# Reading a Binder Against TolB, One Substitution at a Time

## The surface being covered

The target is the translocation protein TolB from Enterobacterales, part of the Tol-Pal system that helps keep the bacterial outer membrane intact. The patch the binder covers is mostly greasy. Neighbouring strands present leucine, alanine, phenylalanine and tyrosine, and one of them also offers its backbone for hydrogen bonding. Around them lie loops rich in proline and histidine, with a few polar groups.

Everything here about structure and binding is computed, not measured at the bench.

Target sequence: MKTHAEGESCTHEFWVPDGSALMYVSYMKGRQQRHICRFDPQSGSDEVLMEMPACSHLMSNHDGSLLVGDGSGTPVDVQDAQGYSIQNDPWLYVFDAKRRRQARLAAHNSSWRVLDGDRQVTHPHPSFTPDDRQVLFTSDVEGKPALYLAELPEQLFD

The starting design is a 69-residue minibinder, and it is the first "current lead".

Starting binder sequence: GFVVKVRPITLEEAREFLRSQPGYFDAYTANVKLAAEILLASGEYESVELEEDDNGRVVRAEMKPRPRR

In silico complex, binder last:
């Protein structure tokens, strides 16, 4: 059973694709700092792995050794006068949570605009391809939502 | 900027994405729907049907290739 602090929010839960653990994002309500967390159901261990930028979405590669997230600047739907979400972080980030390393992978440059009432269709929602070599994401950078790939470089972290 | 190349997904890559990605969050449904649109637009598939659970998550994709010629 996880020990929860009062005012703690846990979001963006996903199973690592190899089934080894549940991973998620936590933060204290009213605070901007986010944390990548891991719950191991076999041992009952539930731990904070690292601090992270305020990414909107998070997903891992097959064994959980790398994670990817999309920068949004704010996790809430804050909109400008034209109805677009205000985004000041156009980056996809990669994380090595064991070594507490992060790097910018690529610019998604998606507008985060709401299209025909759908808030999700322009969100990048990054995930790894099945071979763990590329990151798939959505962007409307070329005028409409479409799928793109970013190749992981040989050197991810300095 | 010069760190990583970004390019549009290919048809084969979209097919592999649909084969390998079961539905999780609402957040992944948009990517799955775009991949299905790519397959249909290719003319190589008669249908691409997505099965959603009660939460609107895609839990299965059925890709029916068009018969040859």
């Amino acid at each position: 059973m996880k020990t929860h602090a009062e005012g703690e929010s846990c979001t963006h839960e996903f199973w690592v694709p190899d089934g080894s653990a549940l991973m998620y994002v936590s933060y204290m309500k009213g605070r901007q700092q986010r944390h990548i967390c891991r719950f191991d159901p076999q041992s009952g261990s539930d731990e904070v792995l690292m601090e992270m930028p305020a990414c909107s979405h998070l997903m891992s590669n097959h064994d959980g050794s790398l994670l990817v997230g999309d920068g949004s600047g704010t996790p809430v739907d804050v909109q400008d006068a034209q109805g677009y979400s205000i985004q000041n972080d156009p980056w996809l980030y990669v994380f090595d949570a064991k070594r507490r390393r992060q790097a910018r992978l690529a610019a998604h440059n998606s507008s985060w605009r709401v299209l025909d009432g759908d808030r999700q269709v322009t969100h990048p929602h990054p995930s790894f391809t099945p071979d763990d070599r590329q990151v798939l994401f959505t962007s409307d950078v070329e005028g409409k939502p479409a799928l793109y790939l970013a190749e992981l470089p040989e050197q991810l972290f300095d | 900027g010069f760190v990583v190349k970004v390019r549009p997904i290919t048809l084969e890559e979209a097919r592999e994405f649909l084969r390998s990605q079961p539905g999780y969050f609402d957040a992944y449904t948009a990517n799955v729907k775009l991949a299905a649109e790519i397959l249909l637009a290719s003319g190589e598939y008669e249908s691409v049907e997505l099965e959603e659970d009660d939460n609107g998550r895609v839990v299965r994709a059925e890709m029916k290739p068009r018969p040859r010629r």

In its modelled complex, binder Arg7 and Ile9 make backbone hydrogen bonds with target Leu149 and Leu147. Binder Val4, Val6 and Pro8 lie along the same greasy strands. On the binder's helices, Phe17 meets target Leu136, Leu34 covers Pro145, Ala146 and Leu147, and Asn31 adds hydrogen bonds to His125 and Thr138. Each mutant below is compared with the current lead, which changes only when a mutant is predicted to beat it.

## 1. p.Val4Pro/p.Phe17Lys/p.Ala27Leu

What happens when a loop valine becomes proline, a helix phenylalanine becomes lysine and a loop alanine becomes leucine?

Prediction: this mutant is predicted to bind much more weakly, so the current lead stays. In the lead, Val4 sits against target Leu105, Ala106, Ala150 and Pro153, Phe17 covers Leu136, and Ala27 only grazes His125. The mutant yields no pose reliable enough to show new contacts. Lysine's charge is probably a poor match for greasy Leu136, but the three substitutions cannot be separated.

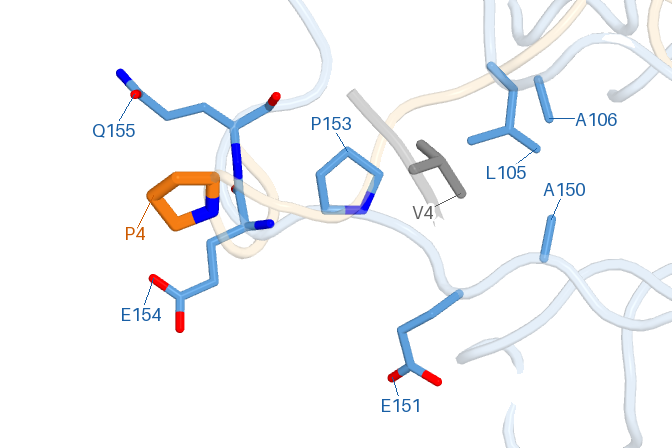
Close-up of p.Val4Pro laid onto the earlier design's pose, with the old side chain gray, the new one orange and target residues including Leu105, Ala106, Ala150 and Pro153 blue. Throughout, dashed lines are the polar contacts of just the one model drawn; the text counts only contacts that most of the models share.

## 2. p.Val4Leu/p.Leu34Ile/p.Ala35Leu

Can reshaped greasy side chains, one in the first loop and two on the second helix, improve the fit?

Prediction: the trio is expected to hurt, though less drastically, and the lead is kept. Leu4 still covers target Leu105, Ala106 and Pro153 but loses Ala150. Ile34 keeps Pro145 and Leu147 but loses Ala146, while Leu35 gains a firm contact with Leu147. Elsewhere, binder Glu13 lets go of Leu149 and Tyr28 of Met59, despite small gains by Val6, Ile9 and Phe17. Extra bulk may disturb a snug fit, though no single substitution can be blamed.

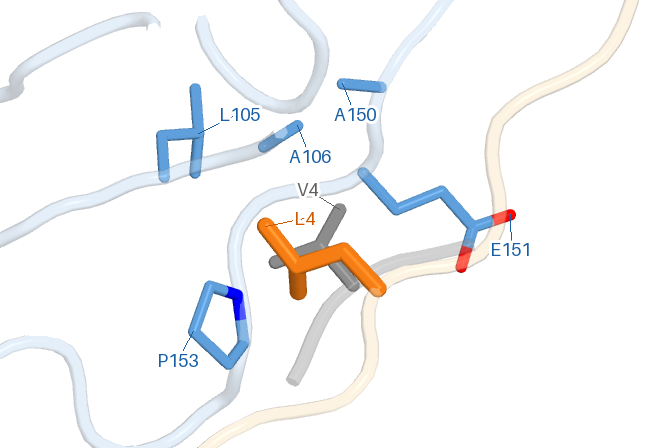
Close-up of p.Val4Leu, with target residues Leu105, Ala106, Ala150, Glu151 and Pro153 drawn.

## 3. p.Phe25Tyr

Does it matter if a loop phenylalanine gains a single hydroxyl group?

Prediction: it matters a great deal, as the mutant is predicted to bind far more weakly and is not carried forward. Phe25 has no lasting contact with the target in the lead, and Tyr25 makes only a slight one with Thr138. The whole pose shifts, and binder Gln21 now rests against Pro130. These contacts do not explain so large a loss.

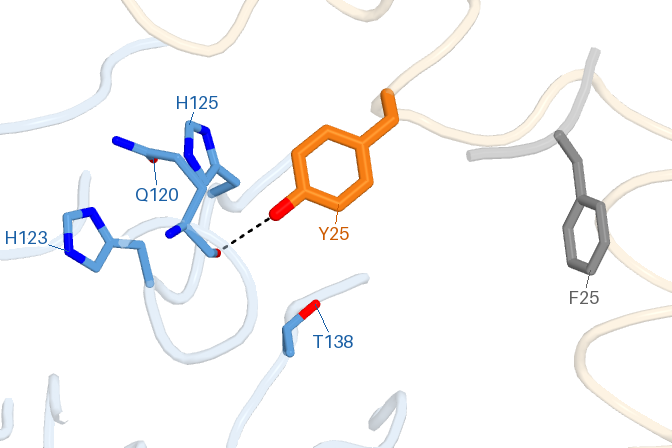
Close-up of p.Phe25Tyr, with the old binder laid onto the new pose and target residues Gln120, His123, His125 and Thr138 drawn.

## 4. p.Arg7Gln

Arg7 lies on the binder's first strand. Can an uncharged glutamine stand in for it?

Prediction: the substitution is expected to hurt badly, and the current lead remains. Yet the backbone hydrogen bond between binder residue 7 and target Leu149 survives, and Val6 even gains contact with Ala150. The listed contacts therefore leave the loss unexplained. What they do show is that keeping a backbone bond is no guarantee that a side chain can be swapped freely.

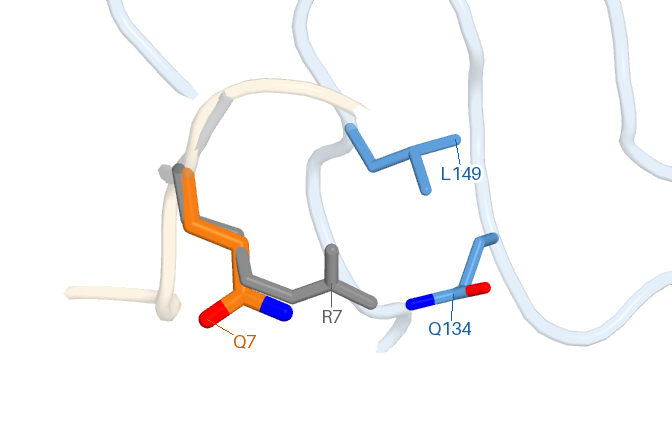
Close-up of p.Arg7Gln, with target residues Gln134 and Leu149 drawn.

## 5. p.Val6Phe/p.Pro8Met/p.Glu13Leu

What if two strand residues and one helix residue all become large and greasy?

Prediction: much weaker binding is predicted, and the lead does not change. In the lead, Val6 sits on target Phe137 and Tyr148, Pro8 also covers Tyr148, and Glu13 lies against Leu149. With the trio in place, the model offers no dependable pose. Phenylalanine is much larger than valine and may not fit the same space, but the contributions remain tangled.

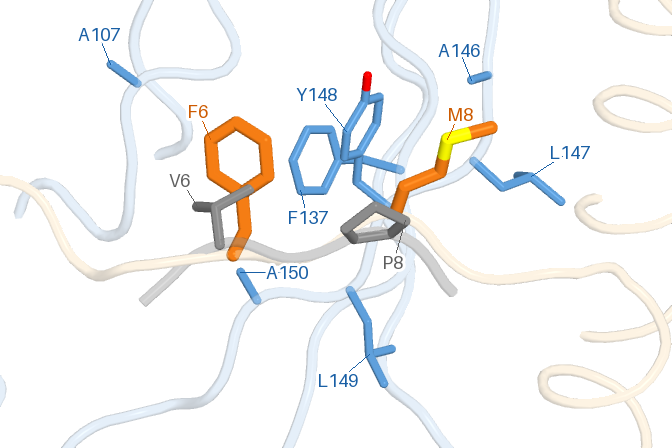
Close-up of p.Val6Phe/p.Pro8Met, with target residues including Phe137, Tyr148, Leu149 and Ala150 drawn.

## 6. p.Lys5Arg

Is one positive side chain as good as another in this loop?

Prediction: the mutant is predicted to bind about as well as the current lead, which is retained. Lys5 makes only light contact with target Leu149, Ala150 and Glu151, and Arg5 does the same. The positive charge is preserved and little rests on this side chain, which probably accounts for the near tie.

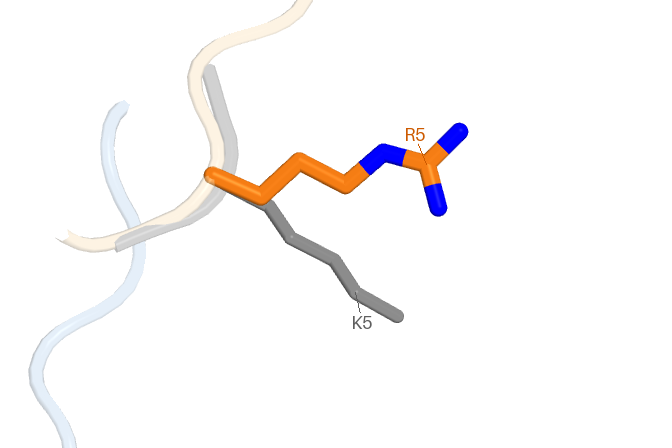
Close-up of p.Lys5Arg, where no target residue is close enough to be drawn.

## 7. p.Lys5Leu/p.Pro8Ser/p.Glu13Ala

Now the same loop lysine becomes leucine, while a strand proline becomes serine and a helix glutamate becomes alanine. Does the binder tolerate it?

Prediction: the mutant is predicted to bind far more weakly and is set aside. The lead's light touches from Lys5, its Pro8 contact with target Tyr148 and its Glu13 contact with Leu149 have no trustworthy counterparts in the new model. Serine and alanine are smaller than the residues they replace, so they may cover less of the target. Which substitution matters most is unknown.

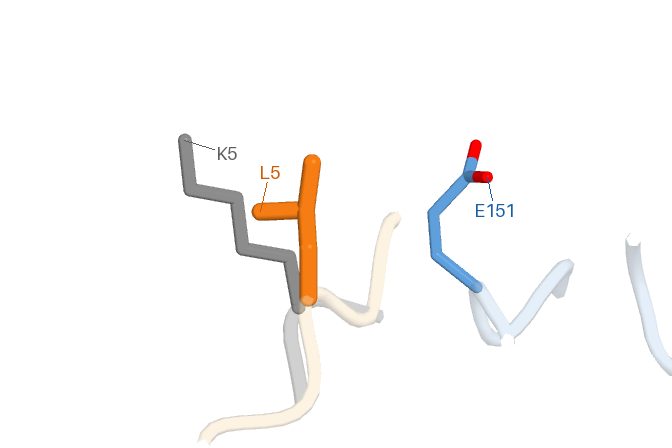
Close-up of p.Lys5Leu, with target residue Glu151 drawn.

## 8. p.Val6Ile/p.Phe25His/p.Asn31Phe

What follows from a slightly larger strand residue, a more polar loop ring and a greasy ring in place of a helix asparagine?

Prediction: together these are expected to hurt severely, so the lead holds its place. Asn31 is a busy residue in the lead: its side chain hydrogen-bonds to the backbone of target His125 and to Thr138, and it also touches Leu136 and Leu147. Phenylalanine cannot replace those side-chain hydrogen bonds, a plausible part of the problem. No reliable pose emerges, and the three effects stay mixed.

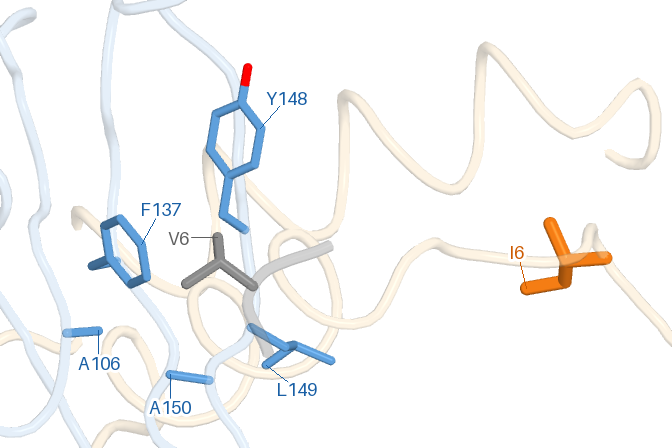
Close-up of p.Val6Ile laid onto the earlier design's pose, with target residues Ala106, Phe137, Tyr148, Leu149 and Ala150 drawn.

## 9. p.Pro8Gln/p.Asn31Val/p.Leu34Met

Would valine at position 31 do better, alongside glutamine on the strand and methionine further along the helix?

Prediction: binding is predicted to be weaker, by a plain rather than a large margin, and the lead stays. Val31 gathers greasy contacts with target His125, Leu136, Phe137 and Leu147, but both of Asn31's hydrogen bonds vanish. Gln8 keeps Tyr148, while Met34 loses Ala146. Val6 and Ile9 gain neighbours too. Valine has no polar side-chain group, so the lost hydrogen bonds may outweigh the added contact, though the other two substitutions could contribute.

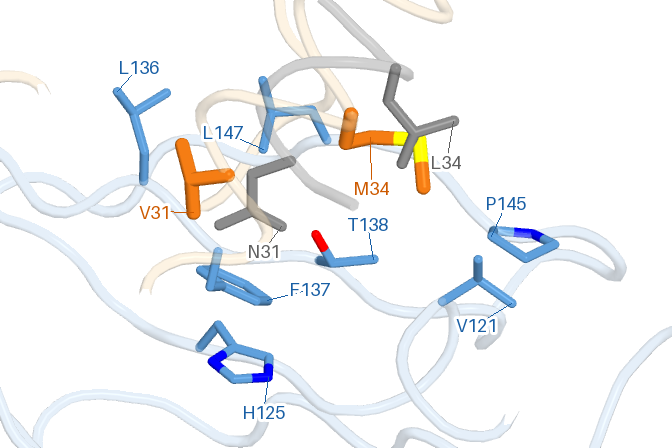
Close-up of p.Asn31Val/p.Leu34Met, with target residues including His125, Leu136, Phe137, Thr138, Pro145 and Leu147 drawn.

## 10. p.Val4His/p.Gln21Met/p.Phe25Trp

Three loop positions change at once here. Can histidine, methionine and tryptophan serve in them?

Prediction: the mutant is predicted to bind much more weakly, leaving the lead as it was. Only Val4 has firm target contacts beforehand, with Leu105, Ala106, Ala150 and Pro153; Gln21 and Phe25 have none that last. The new complex cannot be modelled with confidence. Histidine is more polar than valine and may suit that greasy pocket poorly, but the trio does not isolate it.

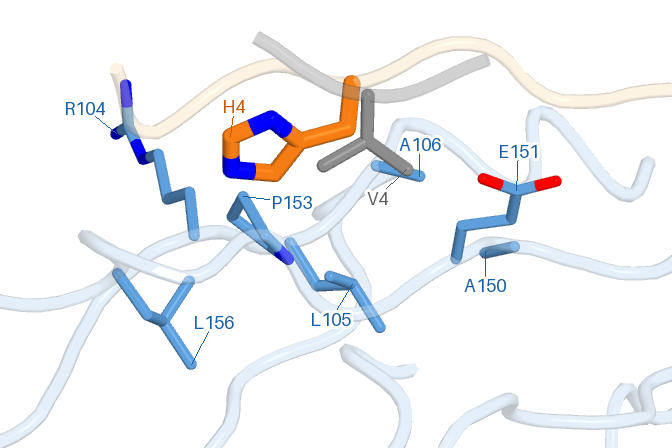
Close-up of p.Val4His, with target residues including Leu105, Ala106, Ala150 and Pro153 drawn.

## 11. p.Arg7His

If glutamine is a poor stand-in for Arg7, is histidine a better one?

Prediction: no, the substitution alone is expected to hurt greatly, and the lead is unchanged. Arg7's recorded link to the target is its backbone hydrogen bond with Leu149, and the mutant gives no firm pose in which to look for it. Histidine is smaller and usually less positively charged than arginine, which may matter, although no side-chain contact in the lead confirms it.

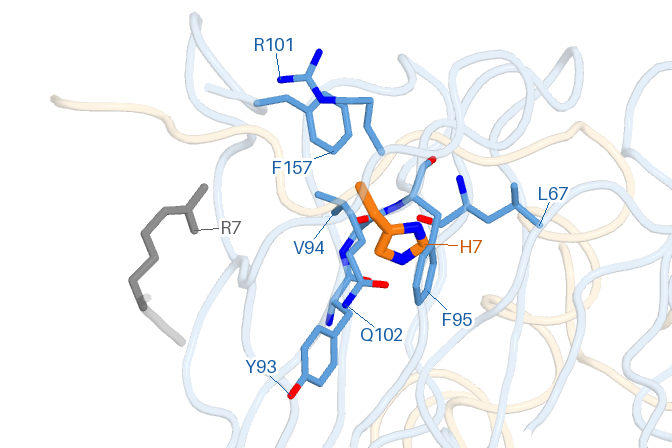
Close-up of p.Arg7His laid onto the earlier design's pose, with target residues including Tyr93, Phe95, Arg101 and Gln102 drawn.

## 12. p.Arg7Gln/p.Pro8Leu/p.Phe25Tyr

Two substitutions already seen alone now return with a new one, leucine for the strand proline. Could the combination rescue them?

Prediction: it does not, and far weaker binding is predicted, so the lead carries on. Pro8's contact with target Tyr148 and the Arg7 backbone bond to Leu149 can no longer be traced in a dependable model. Since p.Arg7Gln and p.Phe25Tyr are each expected to hurt badly alone, the result says little about leucine at position 8.

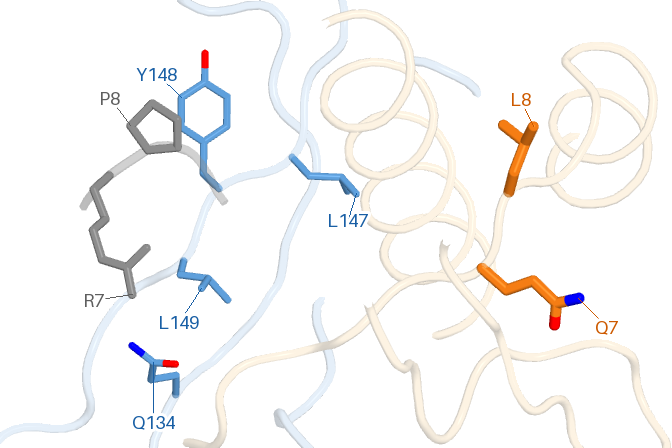
Close-up of p.Arg7Gln/p.Pro8Leu laid onto the earlier design's pose, with target residues Gln134, Leu147, Tyr148 and Leu149 drawn.

## 13. p.Glu13Pro

Can the first helix accept a proline where Glu13 sits?

Prediction: the mutant is predicted to bind far more weakly and is dropped. Glu13 rests against target Leu149 in the lead, whereas the mutant has no settled pose. Proline's rigid ring restricts the backbone and often disrupts helices, so the damage may begin in the binder's own fold.

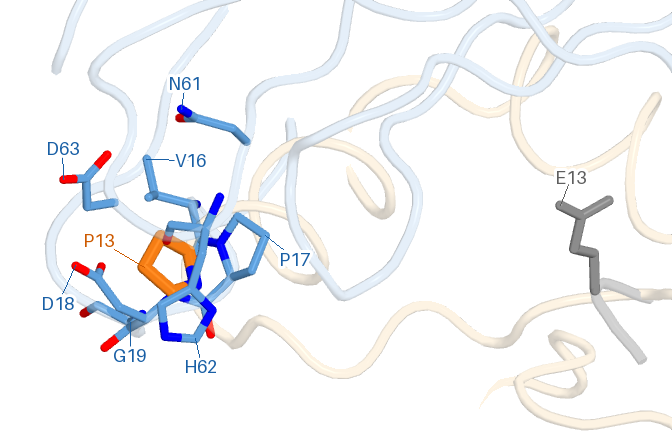
Close-up of p.Glu13Pro laid onto the earlier design's pose, with target residues including Pro17, Asp18, Asn61 and His62 drawn.

## 14. p.Asn31Asp

Asparagine and aspartate are nearly the same size, but aspartate is negatively charged. What does that do on the second helix?

Prediction: the mutant is predicted to bind more tightly and becomes the current lead. Asp31 keeps the hydrogen bond to target Thr138 and its contacts with Leu136 and Leu147, but loses the one to the backbone of His125. A lost bond cannot explain a gain, so the contacts leave the reason open. They do show that a polar side chain is still in use here.

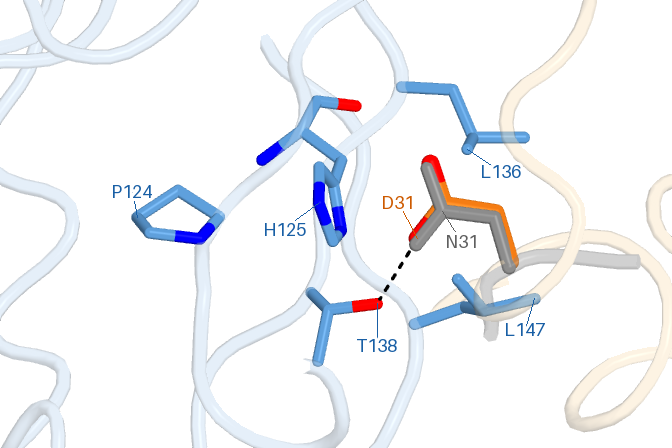
Close-up of p.Asn31Asp, with target residues Pro124, His125, Leu136, Thr138 and Leu147 drawn.

## 15. p.Arg7Lys/p.Ile9Val/p.Glu13Lys

On this new lead, does lysine do for Arg7 what other residues do not, when Ile9 is trimmed and Glu13 changes charge?

Prediction: the set is expected to hurt severely, and the Asp31 design remains the lead. Ile9 normally pairs with target Leu147 through its backbone while its side chain covers Leu147 and Leu149. None of this can be followed in the mutant, whose pose is uncertain. Reversing the charge at position 13 is a substantial change and may contribute, but lysine at position 7 is not tested by itself.

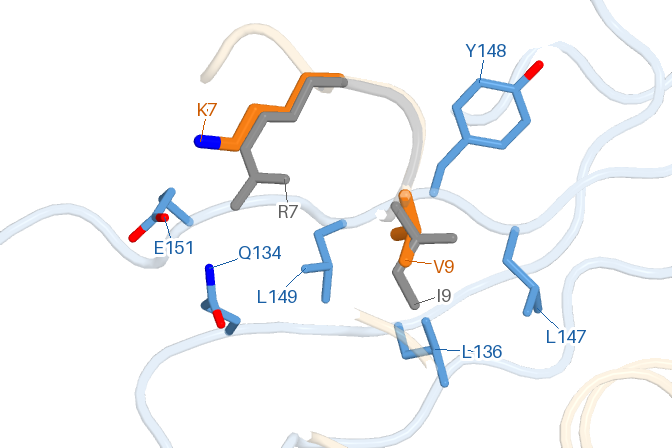
Close-up of p.Ile9Val/p.Arg7Lys, with target residues including Leu136, Leu147, Tyr148, Leu149 and Glu151 drawn.

## 16. p.Tyr24Pro/p.Leu34Val/p.Pro67Ala

What if a loop tyrosine becomes proline, the helix leucine shrinks to valine and a proline near the tail becomes alanine?

Prediction: tighter binding is predicted, and this mutant takes over as the current lead. Tyr24 had covered target Pro17, His62 and Pro130; Pro24 only brushes Pro17. Val34, though smaller, still reaches Pro145, Ala146 and Leu147. Residue 67 has no lasting contact before or after, and Asp31 gives up Leu136. Fewer contacts do not explain the gain, and credit cannot be divided among the three.

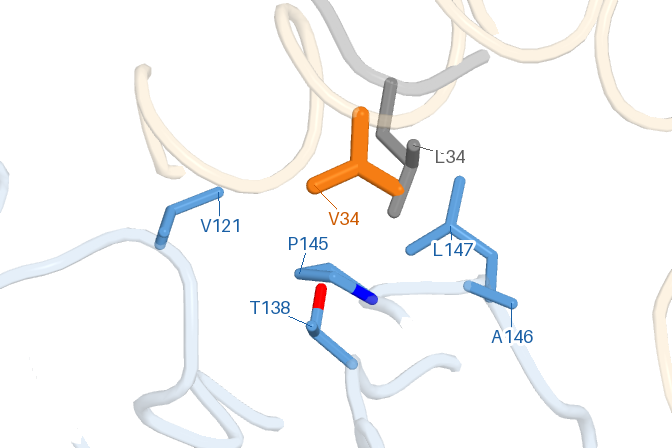
Close-up of p.Leu34Val, with target residues Val121, Thr138, Pro145, Ala146 and Leu147 drawn.

## 17. p.Ile9Thr/p.Glu13Pro/p.Pro24Lys

Would the new lead accept a more polar residue 9, a helix proline and a lysine at position 24?

Prediction: the mutant is predicted to bind much more weakly, and the lead is untouched. Ile9 here covers target Leu147, Tyr148 and Leu149 as well as bonding to Leu147 through its backbone, while Glu13 and Pro24 make only faint contact. No reliable arrangement replaces these. Proline at position 13 is already expected to hurt alone, so it may well dominate, leaving threonine's share unclear.

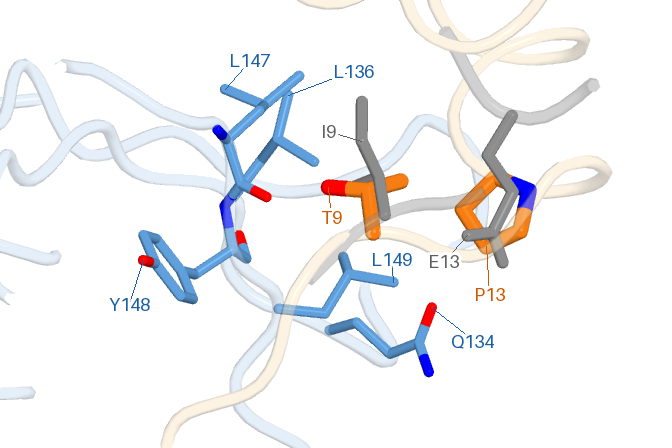
Close-up of p.Ile9Thr/p.Glu13Pro, with target residues Gln134, Leu136, Leu147, Tyr148 and Leu149 drawn.

## 18. p.Val3Arg/p.Val4Leu/p.Tyr28Pro

Can the first loop take an arginine and a leucine while Tyr28 becomes proline?

Prediction: this combination is expected to hurt badly, so the lead stands. Tyr28 touches target His57, Met59 and His125, and its side chain hydrogen-bonds to the backbone of Leu58. Pro28 keeps His125 and adds Ser127 but loses the rest. Leu4 holds Leu105 and gains Ala106, yet gives up Ala150 and Pro153; residue 3 makes only faint contact either way. Proline cannot supply tyrosine's side-chain hydrogen bond, a likely part of the loss, though not an isolated one.

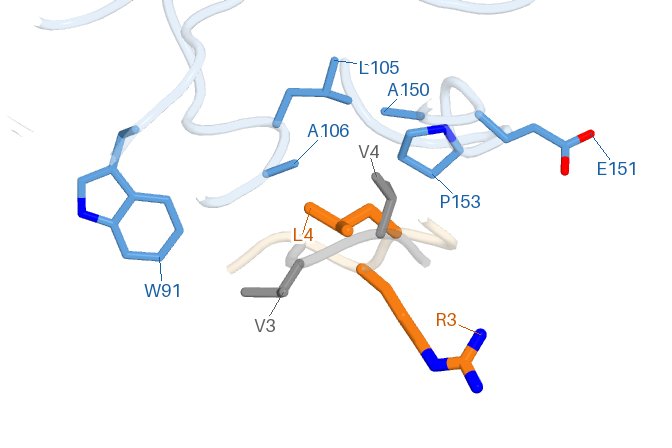
Close-up of p.Val4Leu/p.Val3Arg, with target residues including Leu105, Ala106, Ala150, Glu151 and Pro153 drawn.

## The best design

The overall best is the mutant carrying p.Tyr24Pro/p.Asn31Asp/p.Leu34Val/p.Pro67Ala relative to the start. It is predicted to bind more tightly than the starting design, with a confident modelled interface.

Final binder sequence: GFVVKVRPITLEEAREFLRSQPGPFDAYTADVKVAAEILLASGEYESVELEEDDNGRVVRAEMKPRARR

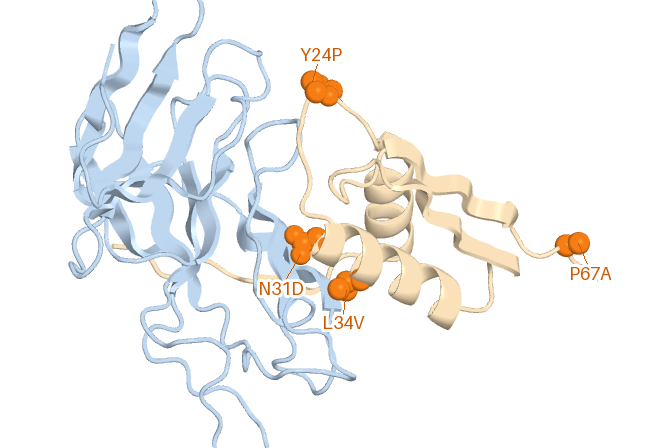
The whole final complex, with the target pale blue, the binder pale orange and the side chains that differ from the start shown as orange spheres.

## What this target wants from a binder

The predictions favor a compact, greasy first segment. Val4, Val6, Pro8 and Ile9 cover target residues from Leu105 to Pro153, while the backbones of Arg7 and Ile9 bond to Leu149 and Leu147. Every replacement tried at positions 4, 6, 8 and 9 accompanies a loss, but always in company, so keeping the originals is a cautious preference. Arg7 has firmer support: glutamine and histidine each hurt alone, for reasons the contacts do not reveal. Lys5 is more forgiving, at least toward arginine.

On the first helix, the predictions disfavor proline at position 13, and Phe17 is best left as a greasy partner for Leu136, since lysine there was tried only within a losing trio. In the loop that follows, Phe25 should stay: adding one hydroxyl is costly. In the final model it covers Pro17, His62 and Pro130, the residues Tyr24 once covered. Tyr28 is worth keeping for its ring contacts and its hydrogen bond to Leu58.

On the second helix, position 31 favors a polar side chain that can bond to Thr138. Aspartate is the one substitution shown to help by itself, while valine and phenylalanine appear only in losing combinations. Position 34 wants a greasy residue against Pro145, Ala146 and Leu147. Valine there belongs to a winning trio, and isoleucine and methionine to losing ones, so its own contribution remains open.

Above all, the predictions warn against judging a substitution by its contacts alone. Some mutants keep or gain contacts and are still expected to bind more weakly, while both improvements come with contacts lost.